The target is an anti-sigma regulatory factor (Ser/Thr protein kinase) from Solirubrobacter.

Target sequence: MFYSQSFPKSPAASAGARQLMERLDAELPESTLDDARLLVSELVANAVEHVPGDGAVEVRVDLADGRLRIEVTNDGPGFTYVPRAGNARDERGWGLHFTGLVANRWGIEENPTVVWFELDRP

Starting minibinder: MSESYTAKAERTAEEGLEFAKELDPTSRRRFARRMIRYLETFVRRRGADNPGALRRLNAYIEKFRALL

This is the structural model for those sequences.
């Protein structure tokens, strides 16, 4: 199962990305779907907040072989991920940091910038 | 030196409590809700290294609940 949707960079993009997960209702346990909603919302919010310009954020969903893969692609200029403790200097790292703690696998690719995570079925 | 996922989660929770002290009340509640979701998700998906660590993680969750 594979699908994608692009969202304008706006405060509403995270909610749209969460709603995009609803197409997985019949395919995944509710707990895995809740985890996907949490993580995709955080990744999209980070992309909207930290990549300047009027571009779009694309969310790609791939469910195959007991693995859910979510990719969030930015059209704006790339950024270097720097993991940060969530002190007062930089909030952008909280969502990515927690993605690394809870996802089975995750990564950042460049040209274009793609932040992705994978969740295995229970 | 490789820090375990449980130790990372505990450290992150402690740093989150310090960060929350600097937020206005509305932002603090929003941040606390995010942290509760993250820590509960962590415990469910990864567990804790030992019973003491599990107790500390649950205590952090309750500290964030007190901020709501």
């Amino acid at each position: 199962m594979f699908y994608s949707q692009s969202f304008p960079k706006s405060p509403a993009a995270s909610a749209g990305a969460r709603q995009l997960m609803e197409r997985l209702d019949a395919e995944l346990p509710e707990s895995t779907l809740d985890d996907a909603r949490l993580l995709v919302s955080e990744l999209v919010a980070n992309a909207v907040e930290h990549v300047p310009g009027d571009g779009a954020v694309e969310v790609r969903v791939d469910l195959a072989d007991g693995r859910l893969r979510i990719e969030v692609t930015n059209d704006g200029p790339g950024f270097t991920y720097v993991p940060r403790a969530g002190n007062a200097r930089d909030e952008r790292g909280w969502g990515l940091h927690f993605t690394g703690l809870v996802a089975n696998r995750w990564g950042i690719e460049e040209n274009p910038t793609v932040v992705w995570f994978e969740l295995d079925r229970p | 030196m490789s820090e375990s996922y449980t130790a990372k989660a505990e450290r992150t929770a402690e740093e989150g409590l310090e960060f929350a002290k600097e937020l206005d009340p509305t932002s603090r509640r929003r941040f606390a809700r995010r942290m509760i979701r993250y820590l509960e998700t962590f415990v469910r998906r990864r567990g804790a290294d030992n019973p003491g660590a599990l107790r500390r993680l649950n205590a952090y969750i309750e500290k964030f609940r007190a901020l709501l």

Every structure and every effect on binding described here is predicted by computation, not measured.

The first step, R44K, scores far below the starting design, which remains the parent. R44, on the binder's second helix, forms a salt bridge with the target's D35, and the lysine variant cannot be placed reliably on the target. Lysine keeps the charge but is shorter and lacks arginine's flat guanidinium group, which may matter in this arrangement.

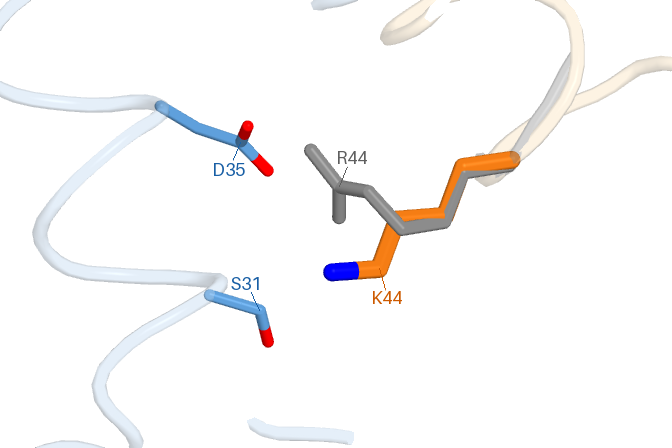
R44K laid onto the parent's pose near target S31 and D35, with the old side chain gray, the new one orange and target residues blue. Dashes in these pictures mark polar contacts in a single prediction; the text counts only contacts that most of the models share.

G16L with E22A, both on the first helix, brings a large predicted loss. In the parent, G16 grazes the target's W94 and E22 grazes its A88; the variant has no dependable pose. Leucine may crowd a spot where glycine leaves room, but the effects of the two edits cannot be separated.

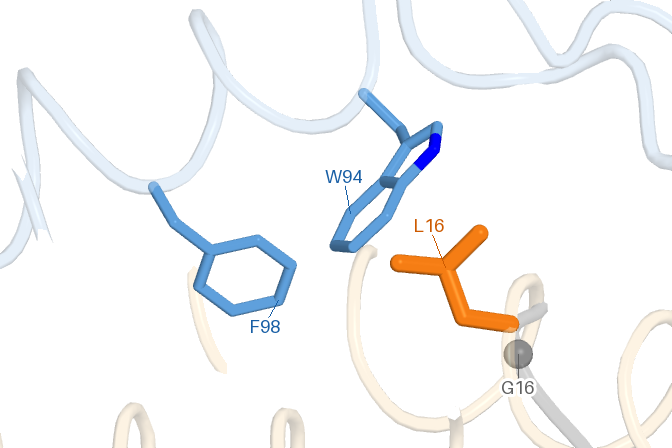
G16L beside target W94 and F98.

F42V scores below the parent. The phenylalanine, on the second helix, rests against target L101 and V102, whereas valine makes no lasting contact. Binder Y38 also loses its hydrogen bond to target E42, and binder R37 comes near the like-charged target R18. A new salt bridge from binder R30 to target E91 apparently does not make up for these changes.

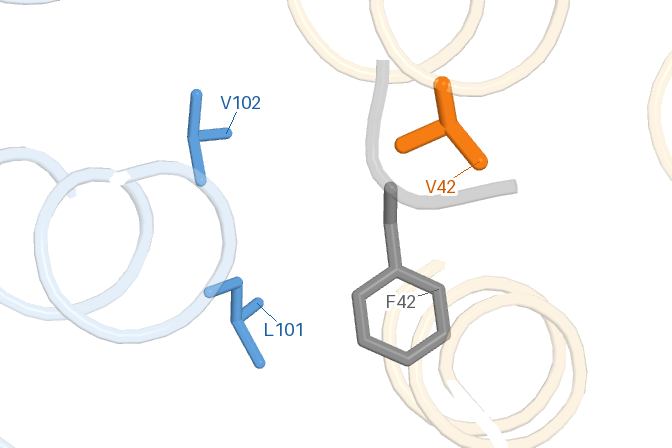
F42V with target L101 and V102.

Pairing M35L with T41W gives a large predicted loss. Binder M35 lies against the target's W94 and F98, and T41 against its V102. With both replaced, the model finds no convincing complex. Branched leucine may fit the aromatic rings less well than flexible methionine, or tryptophan may be too bulky for threonine's place.

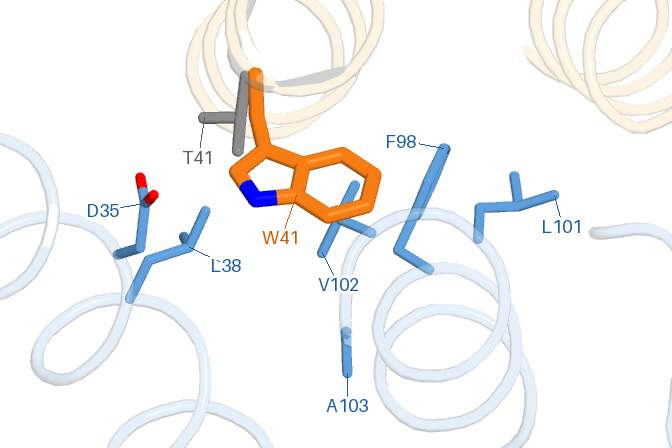
T41W laid onto the parent's pose among target D35, L38, F98, L101, V102 and A103.

F31L and R46K together fall far below the parent. Binder F31 packs against target W94, while R46 touches target L101 and hydrogen-bonds to the backbone of L101 and A103. The variant's placement is uncertain. Both edits keep the general character of the side chain, so the loss may reflect shape or hydrogen-bond geometry at either site.

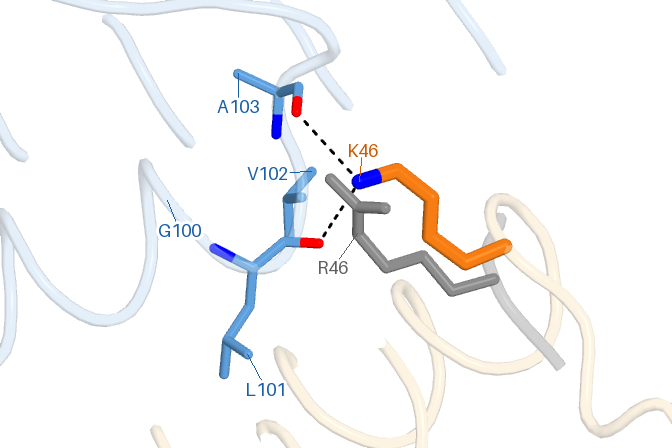
R46K beside target G100, L101, V102 and A103.

The next step combines A9R, R34A and Y38H, and the predicted loss is large. Binder A9 only brushes target L101, but R34 forms a salt bridge with target E42, and Y38 hydrogen-bonds to the same glutamate while packing against it and target L38 and F98. No reliable pose remains. Disturbing both partners of E42 is one possible cause, and shrinking the ring at position 38 is another.

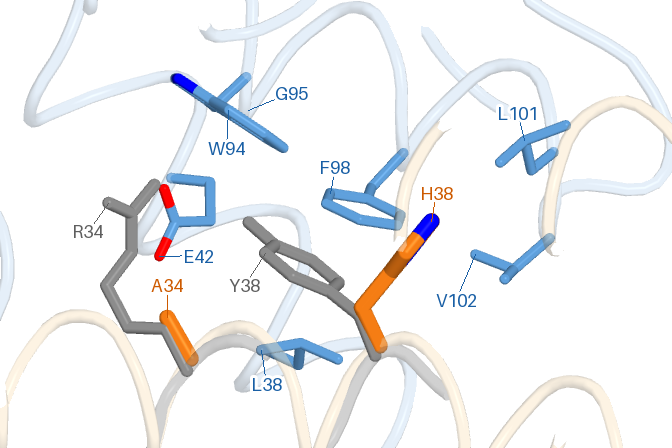
Y38H and R34A laid onto the parent's pose, with target L38, E42, W94, G95, F98, L101 and V102.

R45M scores far below the parent. This arginine forms a salt bridge with target D35, hydrogen-bonds to N104 and the backbone of V102, and lies against V102 and L119. The methionine variant does not dock convincingly. Methionine could supply some of the packing but none of the hydrogen-bond donors, suggesting that this position needs a polar tip.

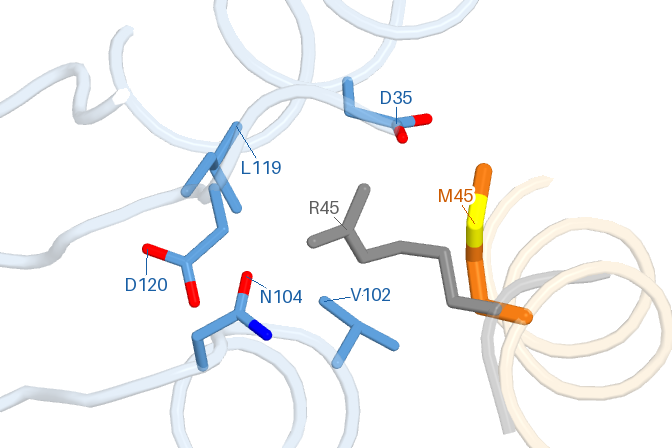
R45M laid onto the parent's pose near target D35, V102, N104, L119 and D120.

Making R44K, R45N and R46K at once yields a predicted gain, and all three are carried forward in a new parent. The binder shifts on the target. K44 pairs with target E30 and D34 in place of D35. N45 gives up the arginine's contacts around V102, settles against target S31, and hydrogen-bonds to the S31 backbone and to D35. K46 has no persistent contact.

The shift also brings binder Y38 onto target L101 and V102, takes binder T12 away from target H97 and F98, and puts binder R37 near target R18. No single edit can be credited. Since R44K alone is a large predicted loss, its value appears to depend on its neighbours and the pose they allow.

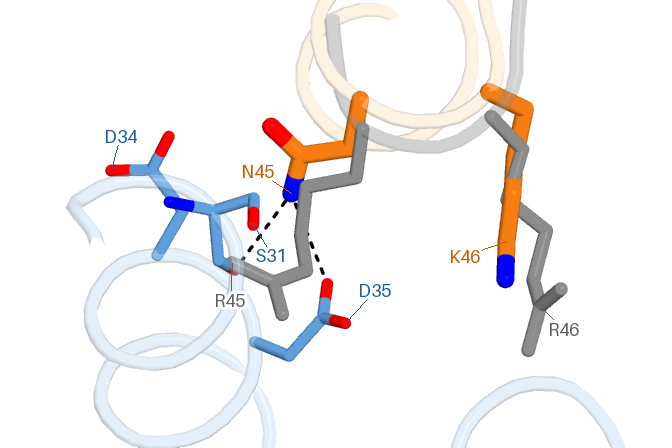
R45N and R46K, with the old binder laid onto the new pose beside target S31, D34 and D35.

Y38H by itself scores far below the new parent. The tyrosine now sits in a hydrophobic patch formed by target L38, F98, L101 and V102, and histidine leaves the complex without a trustworthy pose. Its smaller, more polar ring is probably a poor match for these nonpolar side chains.

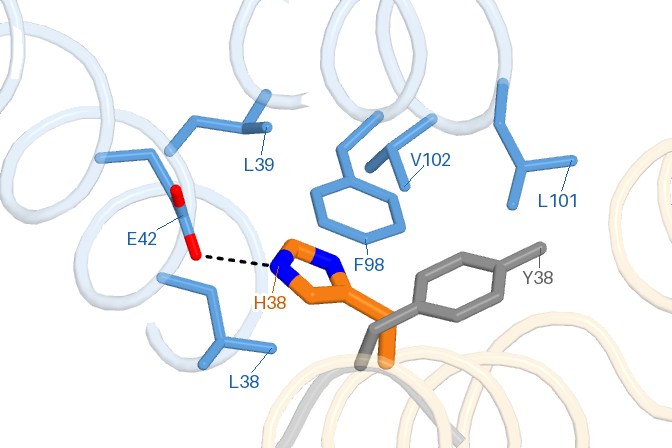
Y38H among target L38, L39, E42, F98, L101 and V102.

E3L, F31L and Y38F together produce a predicted loss. Position 3, in a binder loop, makes no regular contact before or after. Binder L31 still meets target W94, and F38 keeps the tyrosine's hydrophobic partners. Binder T12 even regains its hydrogen bond to target H97, and T41 reaches target L38. The contacts do not explain the drop.

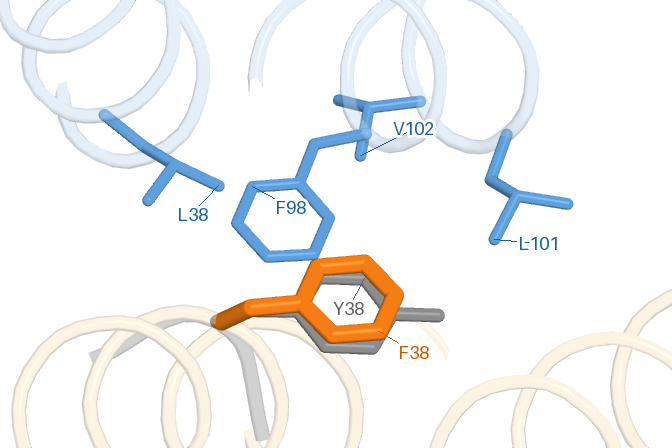
Y38F with target L38, F98, L101 and V102.

Three first-helix edits, K8R, E15Q and F19L, score far below the parent. Binder K8 lies along target L101, E15 lightly touches W94 and H97, and F19 packs against R89 and W94. The model cannot position the variant with confidence. Losing an aromatic ring beside the tryptophan could be costly, though either of the other edits may contribute.

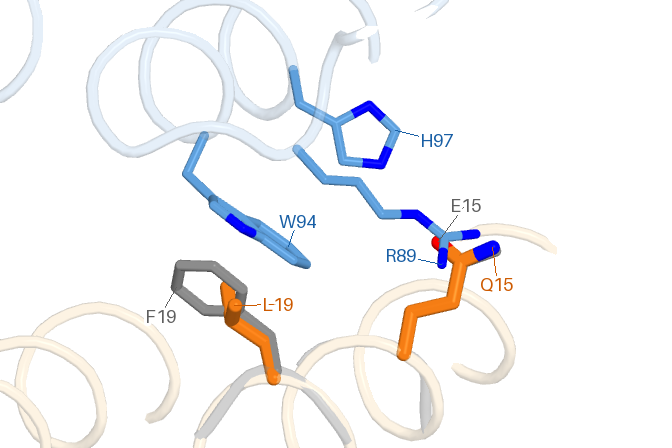
F19L and E15Q laid onto the parent's pose near target R89, W94 and H97.

With Y38L, the design scores below the parent. The binder's leucine retains contact with target F98 but loses target L38, L101 and V102. Being hydrophobic seems insufficient here, as the side chain must also be large enough to span the patch.

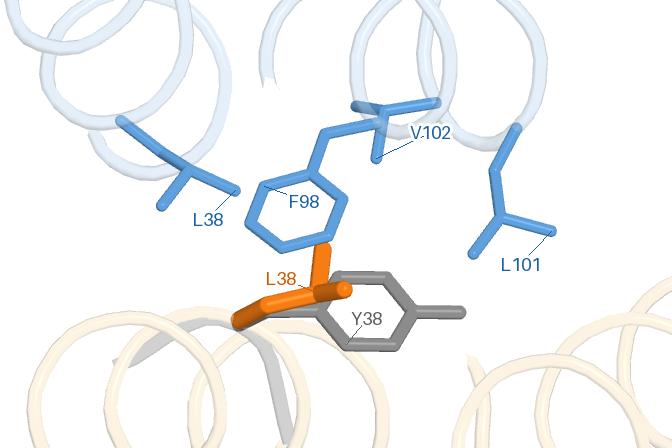
Y38L beside target L38, F98, L101 and V102.

K8Y with Y38Q is a large predicted loss. In the parent, both replaced residues touch target L101, and Y38 covers the rest of the hydrophobic patch as well. The variant has no well-defined placement. A polar amide in that patch would plausibly fare as badly as histidine, but K8Y may share the blame.

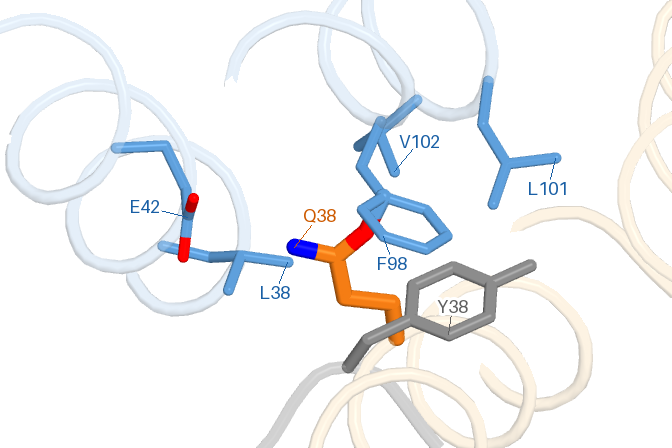
Y38Q with target L38, E42, F98, L101 and V102.

Y38F alone scores above the parent and is kept. Phenylalanine preserves the packing against target L38, F98, L101 and V102, while binder T12 recovers its packing and hydrogen bond with target H97, and T41 gains contact with target L38. The tyrosine's hydrogen bond to target E42 is already absent in the shifted pose, so removing the hydroxyl probably costs little and suits the nonpolar surroundings. This result also traces the earlier loss with Y38F to its companions, E3L, F31L or both.

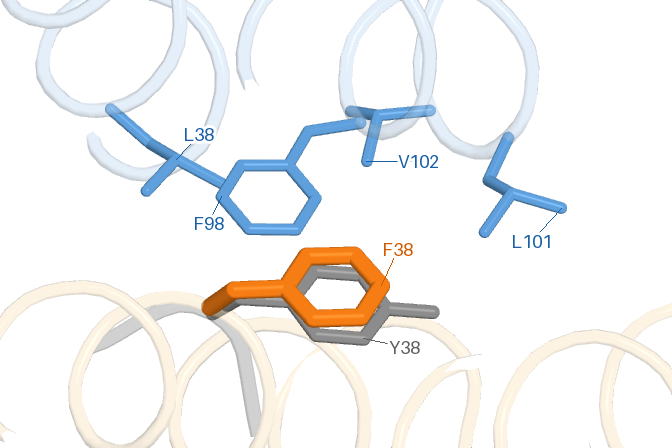
Y38F among target L38, F98, L101 and V102.

A9V with F42V brings a large predicted gain, and both edits pass into the parent. Neither alanine nor valine at position 9 holds a contact with the target. F42, which no longer engages the target in the shifted pose, becomes a valine that just reaches target V102. Elsewhere, binder Y5 now packs against target L101 and hydrogen-bonds to its backbone.

The edits may act indirectly by letting the first helix settle differently, and their shares are unknown. F42V scores below the starting design, where the ring has packing to lose, so the pose probably determines what this position tolerates.

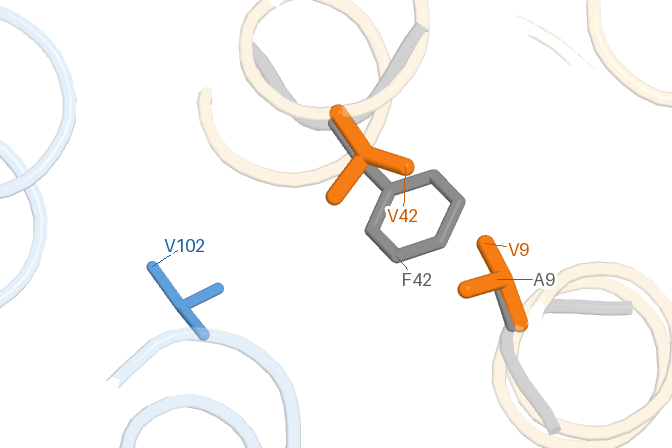
F42V and A9V, shown with target V102.

T12M scores below the parent and is not kept. Threonine, on the first helix, touches target H97 and L101 and hydrogen-bonds to H97. Methionine extends the packing to W94 and F98 but gives up the hydrogen bond. The extra nonpolar contact apparently does not compensate for losing a small, well-placed polar group.

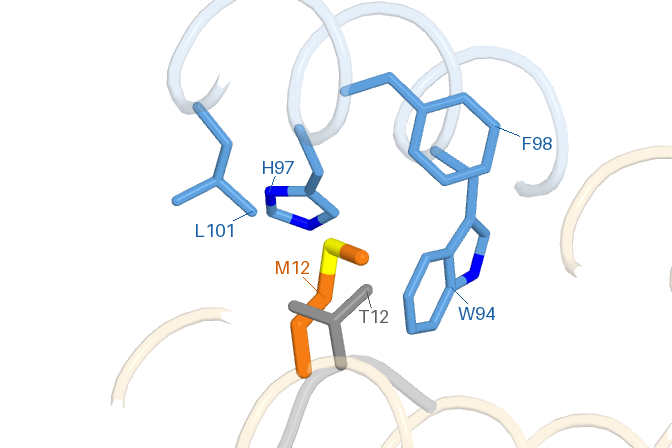
T12M beside target W94, H97, F98 and L101.

The best design carries A9V, Y38F, F42V, R44K, R45N and R46K. It scores far above the starting design, and its interface is predicted with confidence.

Final sequence: MSESYTAKVERTAEEGLEFAKELDPTSRRRFARRMIRFLETVVKNKGADNPGALRRLNAYIEKFRALL

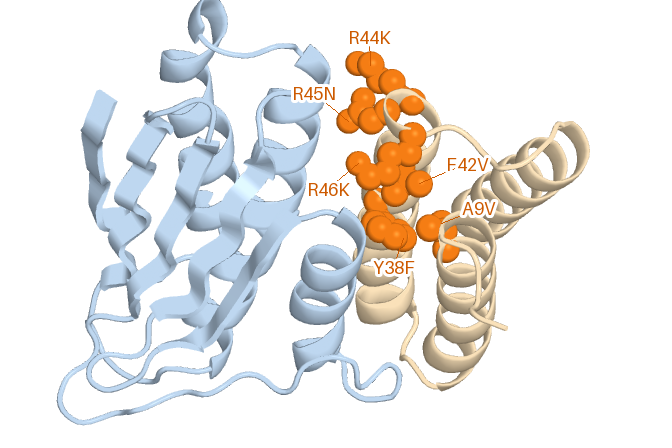
The whole final complex, with the target pale blue, the binder pale orange and the side chains that differ from the start as orange spheres.

Against this target, the predictions favor a large, nonpolar aromatic ring at binder position 38, spanning target L38, F98, L101 and V102. Phenylalanine does best, followed by tyrosine. Binder F19, F31 and M35 surround target W94, although their individual contributions are not isolated. On the first helix, Y5 and K8 lie against target L101, and position 12 favors threonine, which hydrogen-bonds to target H97, over the longer methionine.

Around this core, the favored design matches charged and polar groups. Binder R34 pairs with target E42, binder E18 and E22 with target R89, and binder K44 with target D34, while N45 hydrogen-bonds to target D35 and the S31 backbone. Lysine, asparagine and lysine at positions 44 to 46 are favored as a set, and valines at 9 and 42 as a pair in the shifted pose.

The predictions argue against smaller or more polar side chains at position 38, against methionine at 45 in the starting pose, and against assuming that a conservative swap is harmless or that more packing is always better. They also favor judging each edit in its current pose, since R44K and F42V each bring a predicted loss alone in the starting design, yet both belong to the best one.